Interviewer: A tryptophan set in a strand is the most distinctive residue of this site on thiamine-phosphate pyrophosphorylase from Pseudomonadota. The binder is a nanobody.

The target sequence is: MANLNRNIDPRRHAWLMTDERIGDALLPTLRALPPGAGVVFRHYRLSRGERHRLFLRVRRLAQARRLRISAAGGLPGVSGHGGRRATTHAVHDRREAVAAARAGAEWLFVSPLYATRSHPGAPPLGARRALEITRNAGGRRIALGGMTAARWLRLRRYGFDGWAAIDGLVSG

The starting nanobody is: QLQLVESGGGLVQAGGSMRLSCAASGSISGYIMGWHRQAPGKQRELVAAIADDVANYDDSVKGRFTISRDNTKNTVYLQMNSLKVEDTAVYYCARYGRILGPIDYWGQGTQVTVSS

Modelled complex:
């Protein structure tokens, strides 16, 4: 069965990296994501109880929308982001990419692709280096750091499986 | 509130060309803009999207349709060449409100009818 309608919606291959700054937009954003998109639940600055309650709401919505989900910083009953047996990992060089894939990571979040204010001291990798880092490493590759829809549309043909953002609005 | 108003639709013979315009009442600079279409009895589908200067197209229109934008006029265009009867649909302009969020504004639509 040929796929005659390519998924040109940039959101279909996107991962939302959650952060407290998203505020009240968190759940509406998740409701709008198409099936196949992902969420890495972060929200580190919440108390343990608040974080758990919010995660349960996020997980329920993600399941209803058929979104992939993982959690950073350890939460019961969910795949982690980073660390042992996590399904998603942030990687910054070839050694980390290979180690993460060997540790069972299904998704390698290679970062930072481009300059961001989040990591002012780290030089960006650029697309070429990011592809080199993750080539034949064994996991699916997600571009992270300074990503925009325009950058994703340019990158998607080069072997990236998707992209990630902390919910950036348009420029400004 | 932003308004999107499509124009340029109408009747055209197969093989012909048509250009649609979408005038926005406010800034579209930095937003992802898309053209969707809905044929009778079918679901609305995205056929072209543009982010900054980068466009992407549904396979059914690739090579025949071109999306472009003029941010100084707050206008998005869809140039449609080599039109086919199956391109008959109501065409809608849309603006995405957040990079990963829902479309926040739709136009009213303009009818394109391609006759054989």
């Amino acid at each position: 069965m040929a796929n005659l309608n390519r998924n040109i919606d940039p959101r279909r291959h996107a991962w939302l990296m959650t952060d407290e700054r998203i505020g009240d937009a968190l759940l509406p954003t998740l409701r709008a994501l198409p099936p196949g998109a992902g969420v890495v639940f972060r929200h580190y600055r919440l108390s343990r109880g608040e974080r758990h309650r919010l995660f349960l709401r996020v997980r329920r919505l993600a399941q209803a929308r058929r979104l992939r989900i993982s959690a950073a910083g350890g939460l019961p009953g969910v795949s982690g982001h980073g660390g042992r047996r996590a399904t998603t990992h942030a990687v910054h060089d070839r050694r980390e990419a290979v180690a993460a894939a060997r540790a069972g990571a299904e998704w390698l979040f290679v970062s930072p692709l481009y300059a961001t204010r989040s990591h002012p001291g780290a030089p960006p990798l650029g697309a070429r280096r990011a592809l080199e880092i993750t080539r034949n490493a064994g996991g699916r590759r997600i571009a992270l750091g300074g990503m925009t829809a325009a950058r994703w549309l340019r990158l998607r043909r080069y072997g990236f499986d998707g992209w990630a953002a902390i919910d950036g609005l348009v420029s400004g | 509130q932003l308004q999107l108003v499509e124009s340029g639709g109408g009747l055209v013979q197969a093989g012909g060309s048509m250009r649609l315009s979408c005038a926005a009442s406010g800034s579209i600079s930095g937003y992802i803009m898309g053209w969707h279409r809905q044929a009778p009895g079918k679901q609305r589908e995205l056929v072209a999207a543009i982010a900054d200067d980068v466009a992407n197209y549904d396979d059914s229109v690739k090579g025949r349709f071109t999306i472009s934008r003029d941010n100084t006029k707050n206008t998005v265009y869809l140039q449609m060449n080599s039109l086919k009867v199956e391109d008959t649909a109501v065409y809608y302009c849309a603006r995405y409100g957040r990079i990963l969020g829902p479309i926040d504004y739709w136009g009213q639509g303009t009818q394109v009818t391609v006759s054989s």

How do they meet?

Designer: That tryptophan, target Trp163, lies against Ile99 and Leu100 in the binder's CDR3 loop. CDR1 and CDR2 meet a helical stretch from target Ala149 to Arg154. Numbering is sequential along each chain and follows no antibody scheme. All structures and outcomes here are computed, not measured.

Interviewer: What does Asp53→Tyr do in the binder's CDR2?

Designer: Predicted binding is reduced. Asp53 forms a salt bridge with target Arg154, and the mutant has no reliable placement on the target. Tyrosine lacks the negative charge, so the lost pairing is a likely cause.

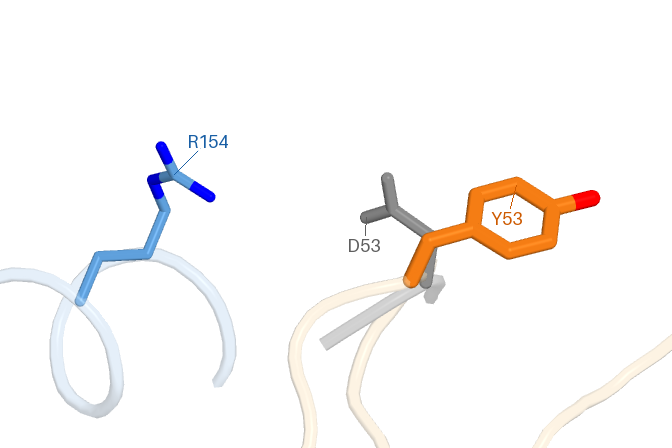
Asp53→Tyr beside target Arg154, with the old side chain gray, the new one orange and the target blue. The close-ups each come from a single predicted structure, whose polar contacts are dashed; some don't hold up in repeat predictions, and the text doesn't count them.

Interviewer: What about Ile32→Arg in CDR1 together with Val54→Trp in CDR2?

Designer: The pair reduces predicted binding. Ile32 rests against target Ala149, and Val54 against target Leu153 and Arg154. The new contacts are uncertain. Added charge or bulk could disturb this largely nonpolar fit, but neither change can be blamed alone.

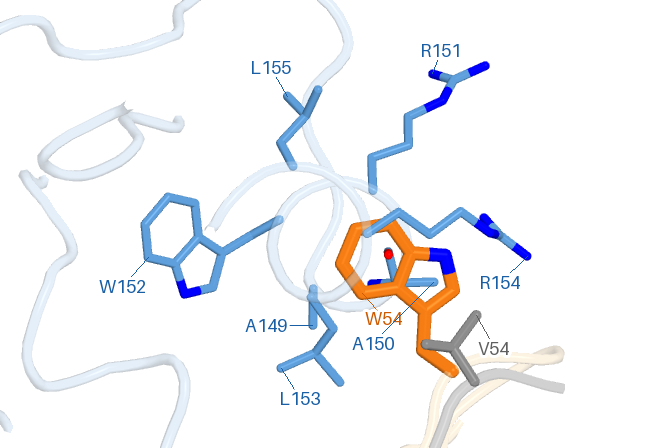
Val54→Trp overlaid on the earlier pose, near target Ala150, Leu153 and Arg154.

Interviewer: How does Gly101→Glu fare in CDR3?

Designer: It reduces predicted binding. Gly101 only grazes target Arg11, and the mutant cannot be placed with confidence. An acid near arginine looks attractive, but the loop may need glycine's small size or backbone freedom.

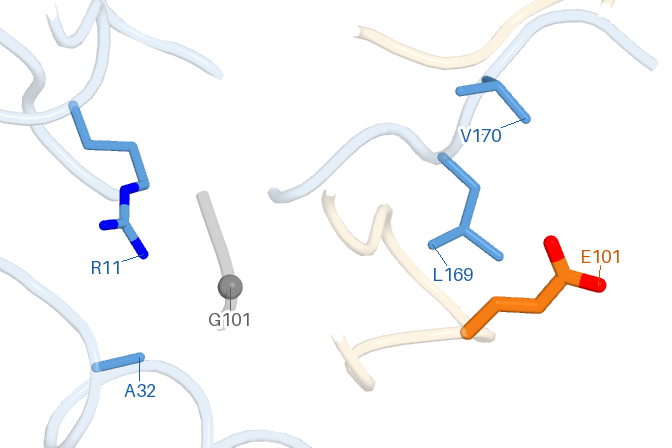
Gly101→Glu overlaid on the earlier pose, near target Arg11, Ala32 and Leu169.

Interviewer: And Asn56→Tyr in CDR2?

Designer: Predicted binding is reduced. Asn56 sits against target Ile8, while the tyrosine's position is unresolved. A ring can suit an isoleucine neighbour, but there may be too little room for one here.

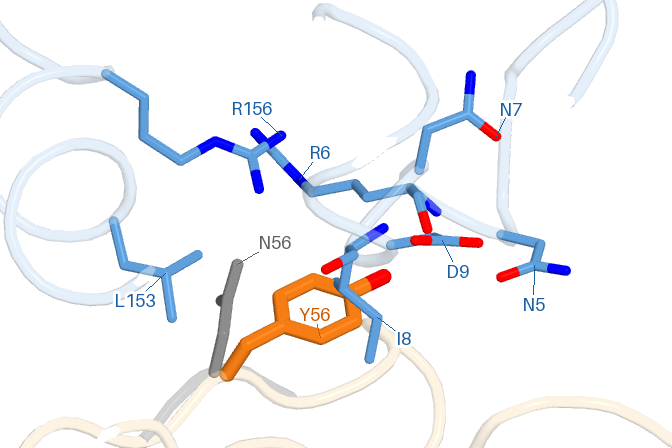
Asn56→Tyr overlaid on the earlier pose, near target Ile8, Leu153 and Arg156.

Interviewer: What happens with Arg98→Leu in CDR3?

Designer: This mutant has reduced predicted binding. Arg98 has no consistent partner on the target, and the leucine version gives no dependable arrangement, so the contacts do not explain the loss.

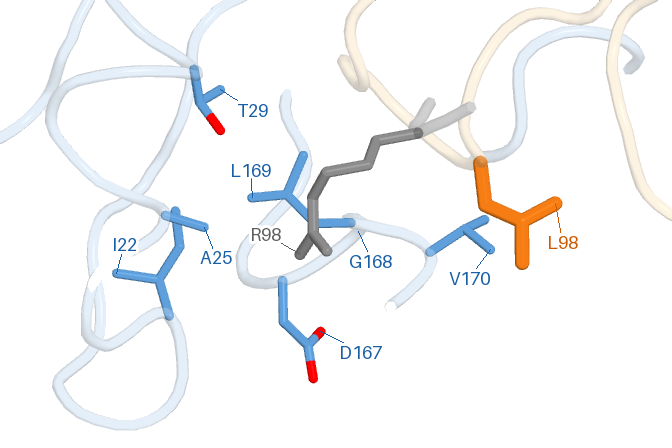
Arg98→Leu near target Thr29, Asp167 and Val170.

Interviewer: And Arg98→Val at the same position?

Designer: Predicted binding is again reduced. Valine is shorter than leucine and branches closer to the backbone, but it too leaves the complex uncertain. With no steady arginine contact to lose, the cause stays open.

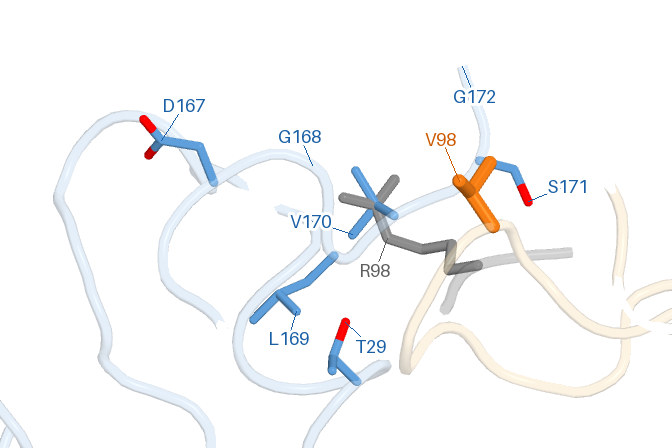
Arg98→Val near target Thr29, Leu169 and Val170.

Interviewer: What does Asp58→Met do in CDR2?

Designer: It leaves predicted binding essentially unchanged. Asp58 touches target Asn5, and methionine's contacts cannot be assigned reliably. The acid seems dispensable, but the starting nanobody remains the parent sequence, the one each mutant is built on and compared with.

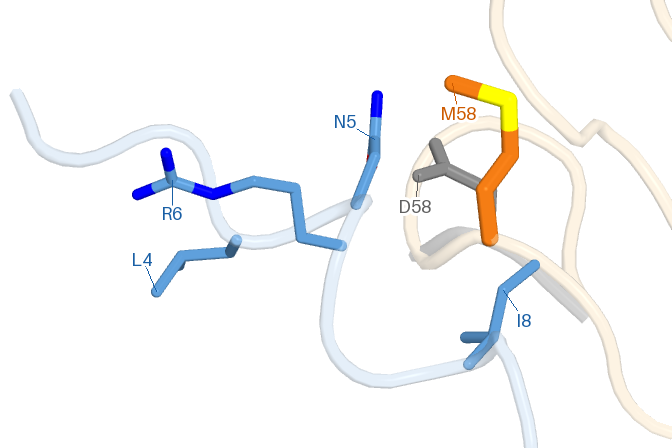
Asp58→Met near target Asn5, Arg6 and Ile8.

Interviewer: How about Ile32→Leu in CDR1?

Designer: Predicted binding is improved. Isoleucine meets target Ala149, whereas leucine reaches target Pro10, and binder Tyr96 gains a contact with target Arg11. The side chain keeps its size and nonpolar character, so moving its branch probably gives a better fit. Leu32 joins the parent sequence.

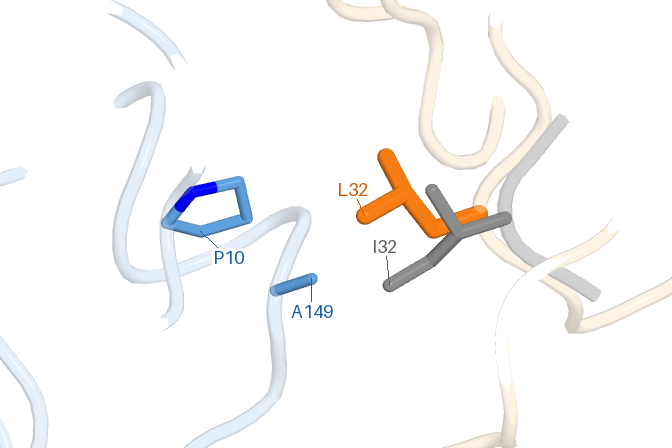
Ile32→Leu with target Pro10 and Ala149.

Interviewer: What comes of Gly101→Tyr in CDR3?

Designer: The change reduces predicted binding. In this parent sequence, the backbone of Gly101 hydrogen-bonds to target Arg11, and the mutant has no trustworthy placement. Losses with both an acid and an aromatic suggest that the loop has little tolerance for a sizeable side chain here.

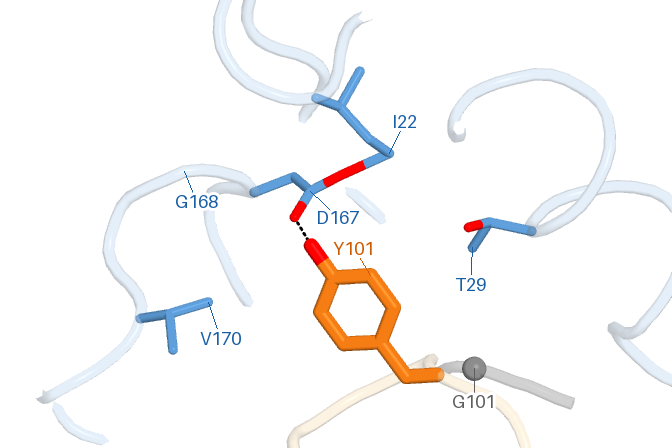
Gly101→Tyr near target Thr29, Asp167 and Val170.

Interviewer: And Tyr57→Leu with Asp58→Tyr, both in CDR2?

Designer: Predicted binding is greatly reduced. Both original residues only brush target Ile8, and the mutant's contacts are unclear, so the interface offers little explanation. Tyr57 might support the nanobody's own structure, or a ring at 58 might be too bulky, but the effects cannot be separated.

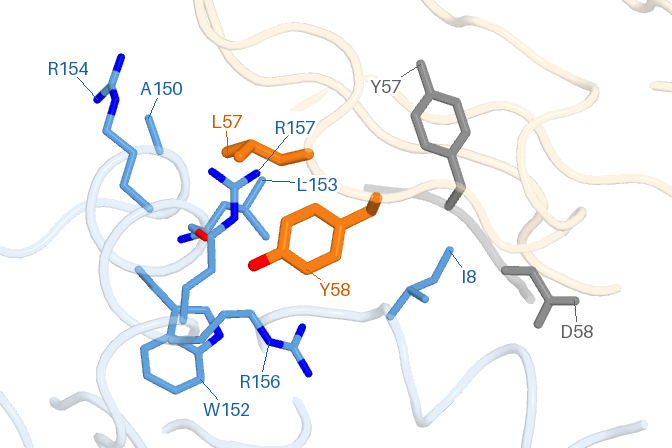
Tyr57→Leu and Asp58→Tyr overlaid on the earlier pose, near target Ile8, Leu153 and Arg156.

Interviewer: What about Arg98→Thr with Pro102→Val in CDR3?

Designer: Together they improve predicted binding, and both enter the parent sequence. Arg98 by now leans on target Val170 and Pro102 on target Ala32, while their replacements touch the same partners only lightly.

The binder also shifts. Its Leu32 leaves target Pro10 and gains target Ala150 and Leu153, and its Tyr96 forms a hydrogen bond to target Asp9. Binder Ala51 and Asp52 lose contact with target Ala149 and Ala150, respectively. The benefit may come from this reseating, though neither change can take the credit alone.

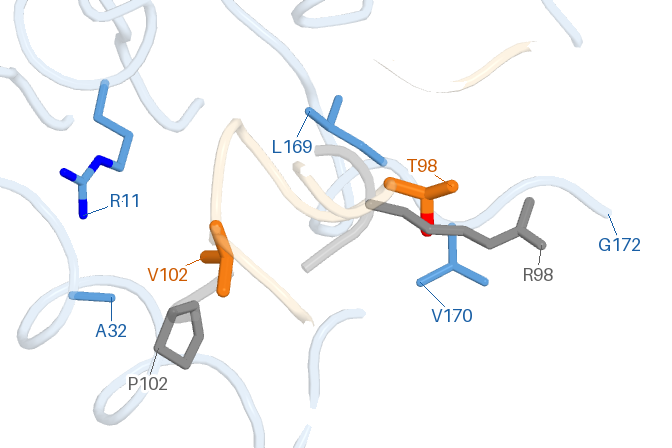
Arg98→Thr and Pro102→Val near target Arg11, Ala32 and Val170.

Interviewer: How do Ala51→Leu in CDR2 and Val102→Met in CDR3 fare together?

Designer: Predicted binding is about unchanged, and neither is kept. Leu51 meets target Ala150 as alanine does, and Met102 sits more fully against target Ala32. Binder Asp58 gains target Ile8, but binder Val54 loses target Leu153, and binder Tyr96 loses its hydrogen bond to target Asp9 and its contact with target Arg11. The gains and losses may cancel.

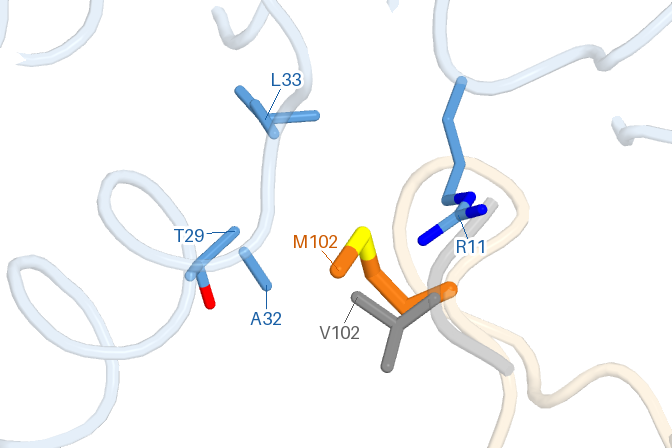
Val102→Met near target Thr29, Ala32 and Leu33.

Interviewer: What does Ala49→Ser do in CDR2?

Designer: It sharply reduces predicted binding. Ala49 lies just within reach of target Ile8 and Leu153, and the serine mutant has no well-defined placement. A hydroxyl beside these nonpolar residues may give up water without finding a hydrogen-bond partner, which could make so small a change costly.

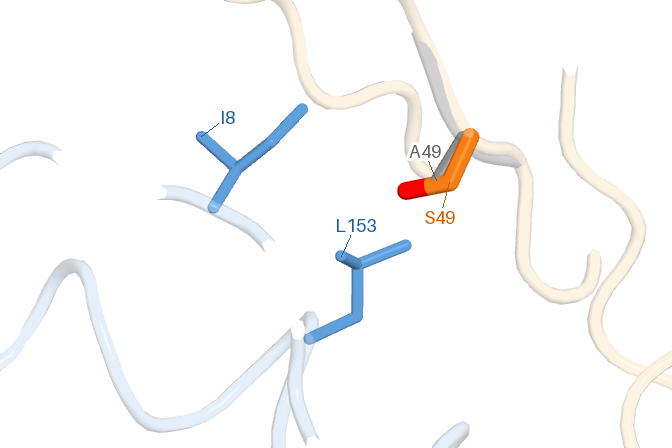
Ala49→Ser overlaid on the earlier pose, with target Ile8 and Leu153.

Interviewer: And Ala55→Thr in the same loop?

Designer: Predicted binding is improved, so Thr55 joins the parent sequence. Neither alanine nor threonine contacts the target steadily, but binder Ala49 now settles against target Leu153. The effect is probably indirect, perhaps through the branched threonine adjusting the shape of CDR2.

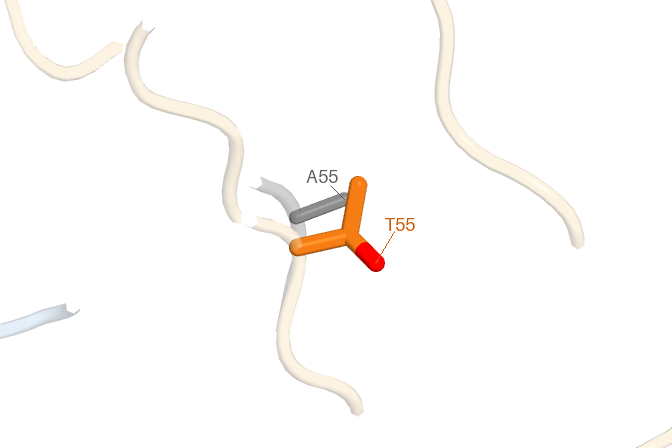
Ala55→Thr, with no target residue close enough to be drawn.

Interviewer: What happens with Tyr96→Ser in CDR3?

Designer: Predicted binding is greatly reduced. Tyr96 hydrogen-bonds to target Asp9 and lies against target Pro10, Arg11 and Ala149. Serine holds none of these contacts, and binder Ile103 also loses target Arg11. A hydroxyl apparently achieves little without the ring that supplies reach and surface.

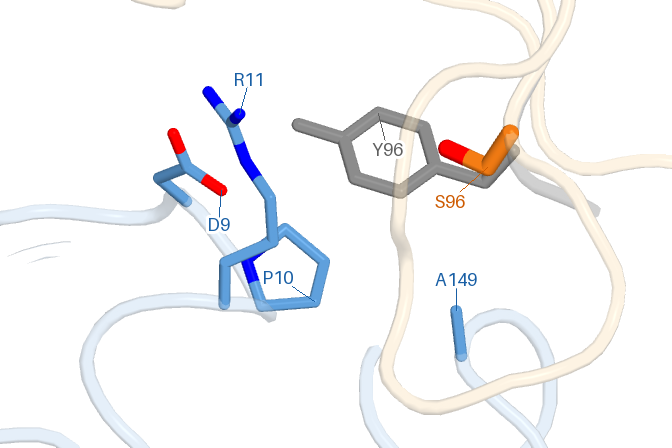
Tyr96→Ser with target Asp9, Pro10, Arg11 and Ala149.

Interviewer: How about Ile99→Thr, also in CDR3?

Designer: This leaves predicted binding roughly unchanged. Ile99 now rests on target Gly168 and Leu169, whereas threonine hydrogen-bonds to the backbone of that leucine. The polar bond may make up for the lost nonpolar contact. The parent sequence keeps isoleucine.

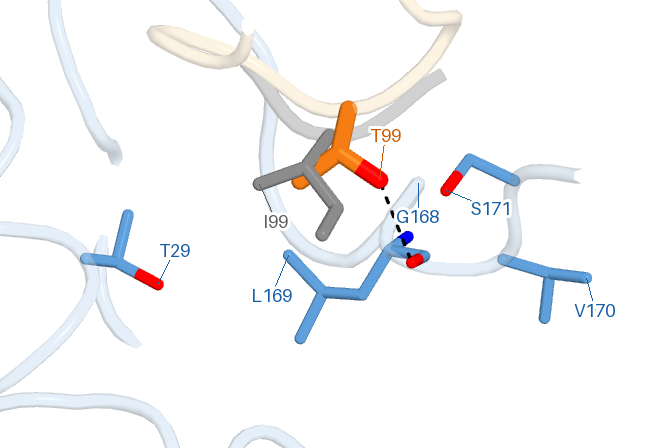
Ile99→Thr near target Gly168, Leu169 and Val170.

Interviewer: And Ile50→Val in CDR2 with Tyr96→Phe in CDR3?

Designer: The mutant shows reduced predicted binding. Valine loses isoleucine's faint contact with target Leu153. Phenylalanine cannot hydrogen-bond to target Asp9 and retains only target Pro10. Binder Asn56 gains a hydrogen bond to target Arg156, but binder Leu46, Ala49 and Ala51 lose target Asp9, Leu153 and Ala150, respectively. The missing hydroxyl is a plausible cause, though Ile50→Val may contribute.

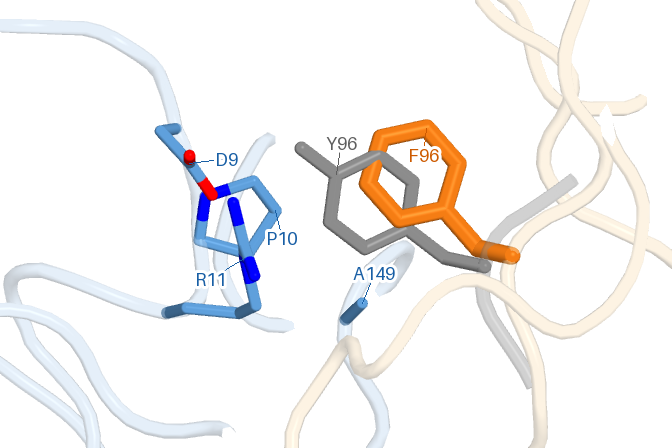
Tyr96→Phe with target Asp9, Pro10, Arg11 and Ala149.

Interviewer: What about Asp58→Trp in CDR2 with Ile103→Asp in CDR3?

Designer: Predicted binding is strongly reduced. Asp58 skims target Ile8 and Ile103 lies along target Arg11, while the mutant's arrangement is uncertain. Aspartate could pair with arginine in principle, but it removes nonpolar surface, and tryptophan may crowd its neighbours. Either change could be responsible.

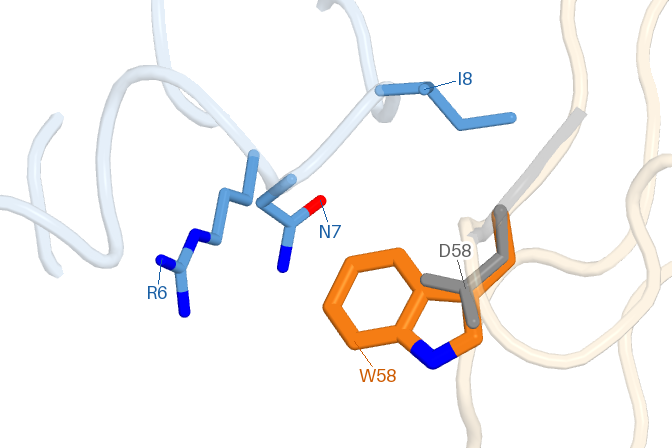
Asp58→Trp overlaid on the earlier pose, near target Arg6, Asn7 and Ile8.

Interviewer: Which design comes out best overall?

Designer: The one carrying Ile32→Leu, Ala55→Thr, Arg98→Thr and Pro102→Val. Its predicted binding is greatly improved over the start, with moderate confidence in the modelled interface.

Its sequence is: QLQLVESGGGLVQAGGSMRLSCAASGSISGYLMGWHRQAPGKQRELVAAIADDVTNYDDSVKGRFTISRDNTKNTVYLQMNSLKVEDTAVYYCARYGTILGVIDYWGQGTQVTVSS

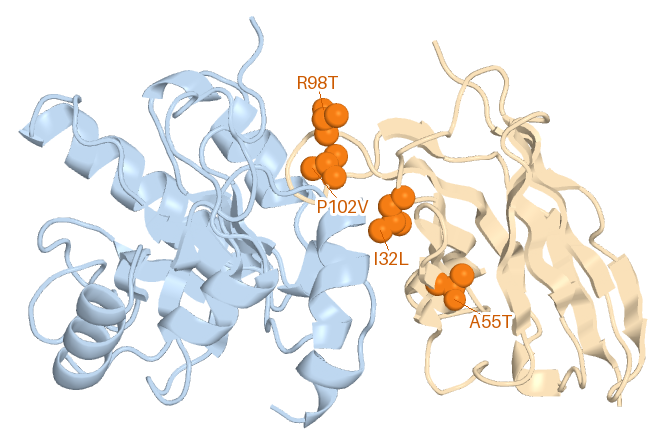
The whole final complex, with the target pale blue, the binder pale orange and the side chains that differ from the start as orange spheres.

Interviewer: So what does this target want from a binder?

Designer: The predictions favor small to medium nonpolar side chains against target Ala149, Ala150 and Leu153, supplied by binder Leu32, Ala49, Ala51 and Val54. Beside them, they favor an acid at binder position 53 to pair with target Arg154. Binder Asn56 and framework Leu46 cover target Ile8.

In CDR3, they favor tyrosine at 96, whose ring spans target Pro10, Arg11 and Ala149. Its hydroxyl reaches target Asp9, although one mutant loses that bond at no net predicted cost. Binder Leu100 nestles into the target strands around Trp15, Leu16 and Trp163, but no mutant tests it. Binder Ile103 meets target Arg11, and binder position 99 accepts isoleucine or threonine. Binder Thr55 and the Thr98 and Val102 pair seem to help indirectly.

The predictions disfavor serine at binder position 49 or 96, tyrosine at 53 or 56, and glutamate or tyrosine in place of Gly101. Leucine or valine alone at 98 also fares poorly in the starting nanobody. Rings at 54 or 58 and charges at 32 or 103 deserve caution, though that evidence comes only from paired changes.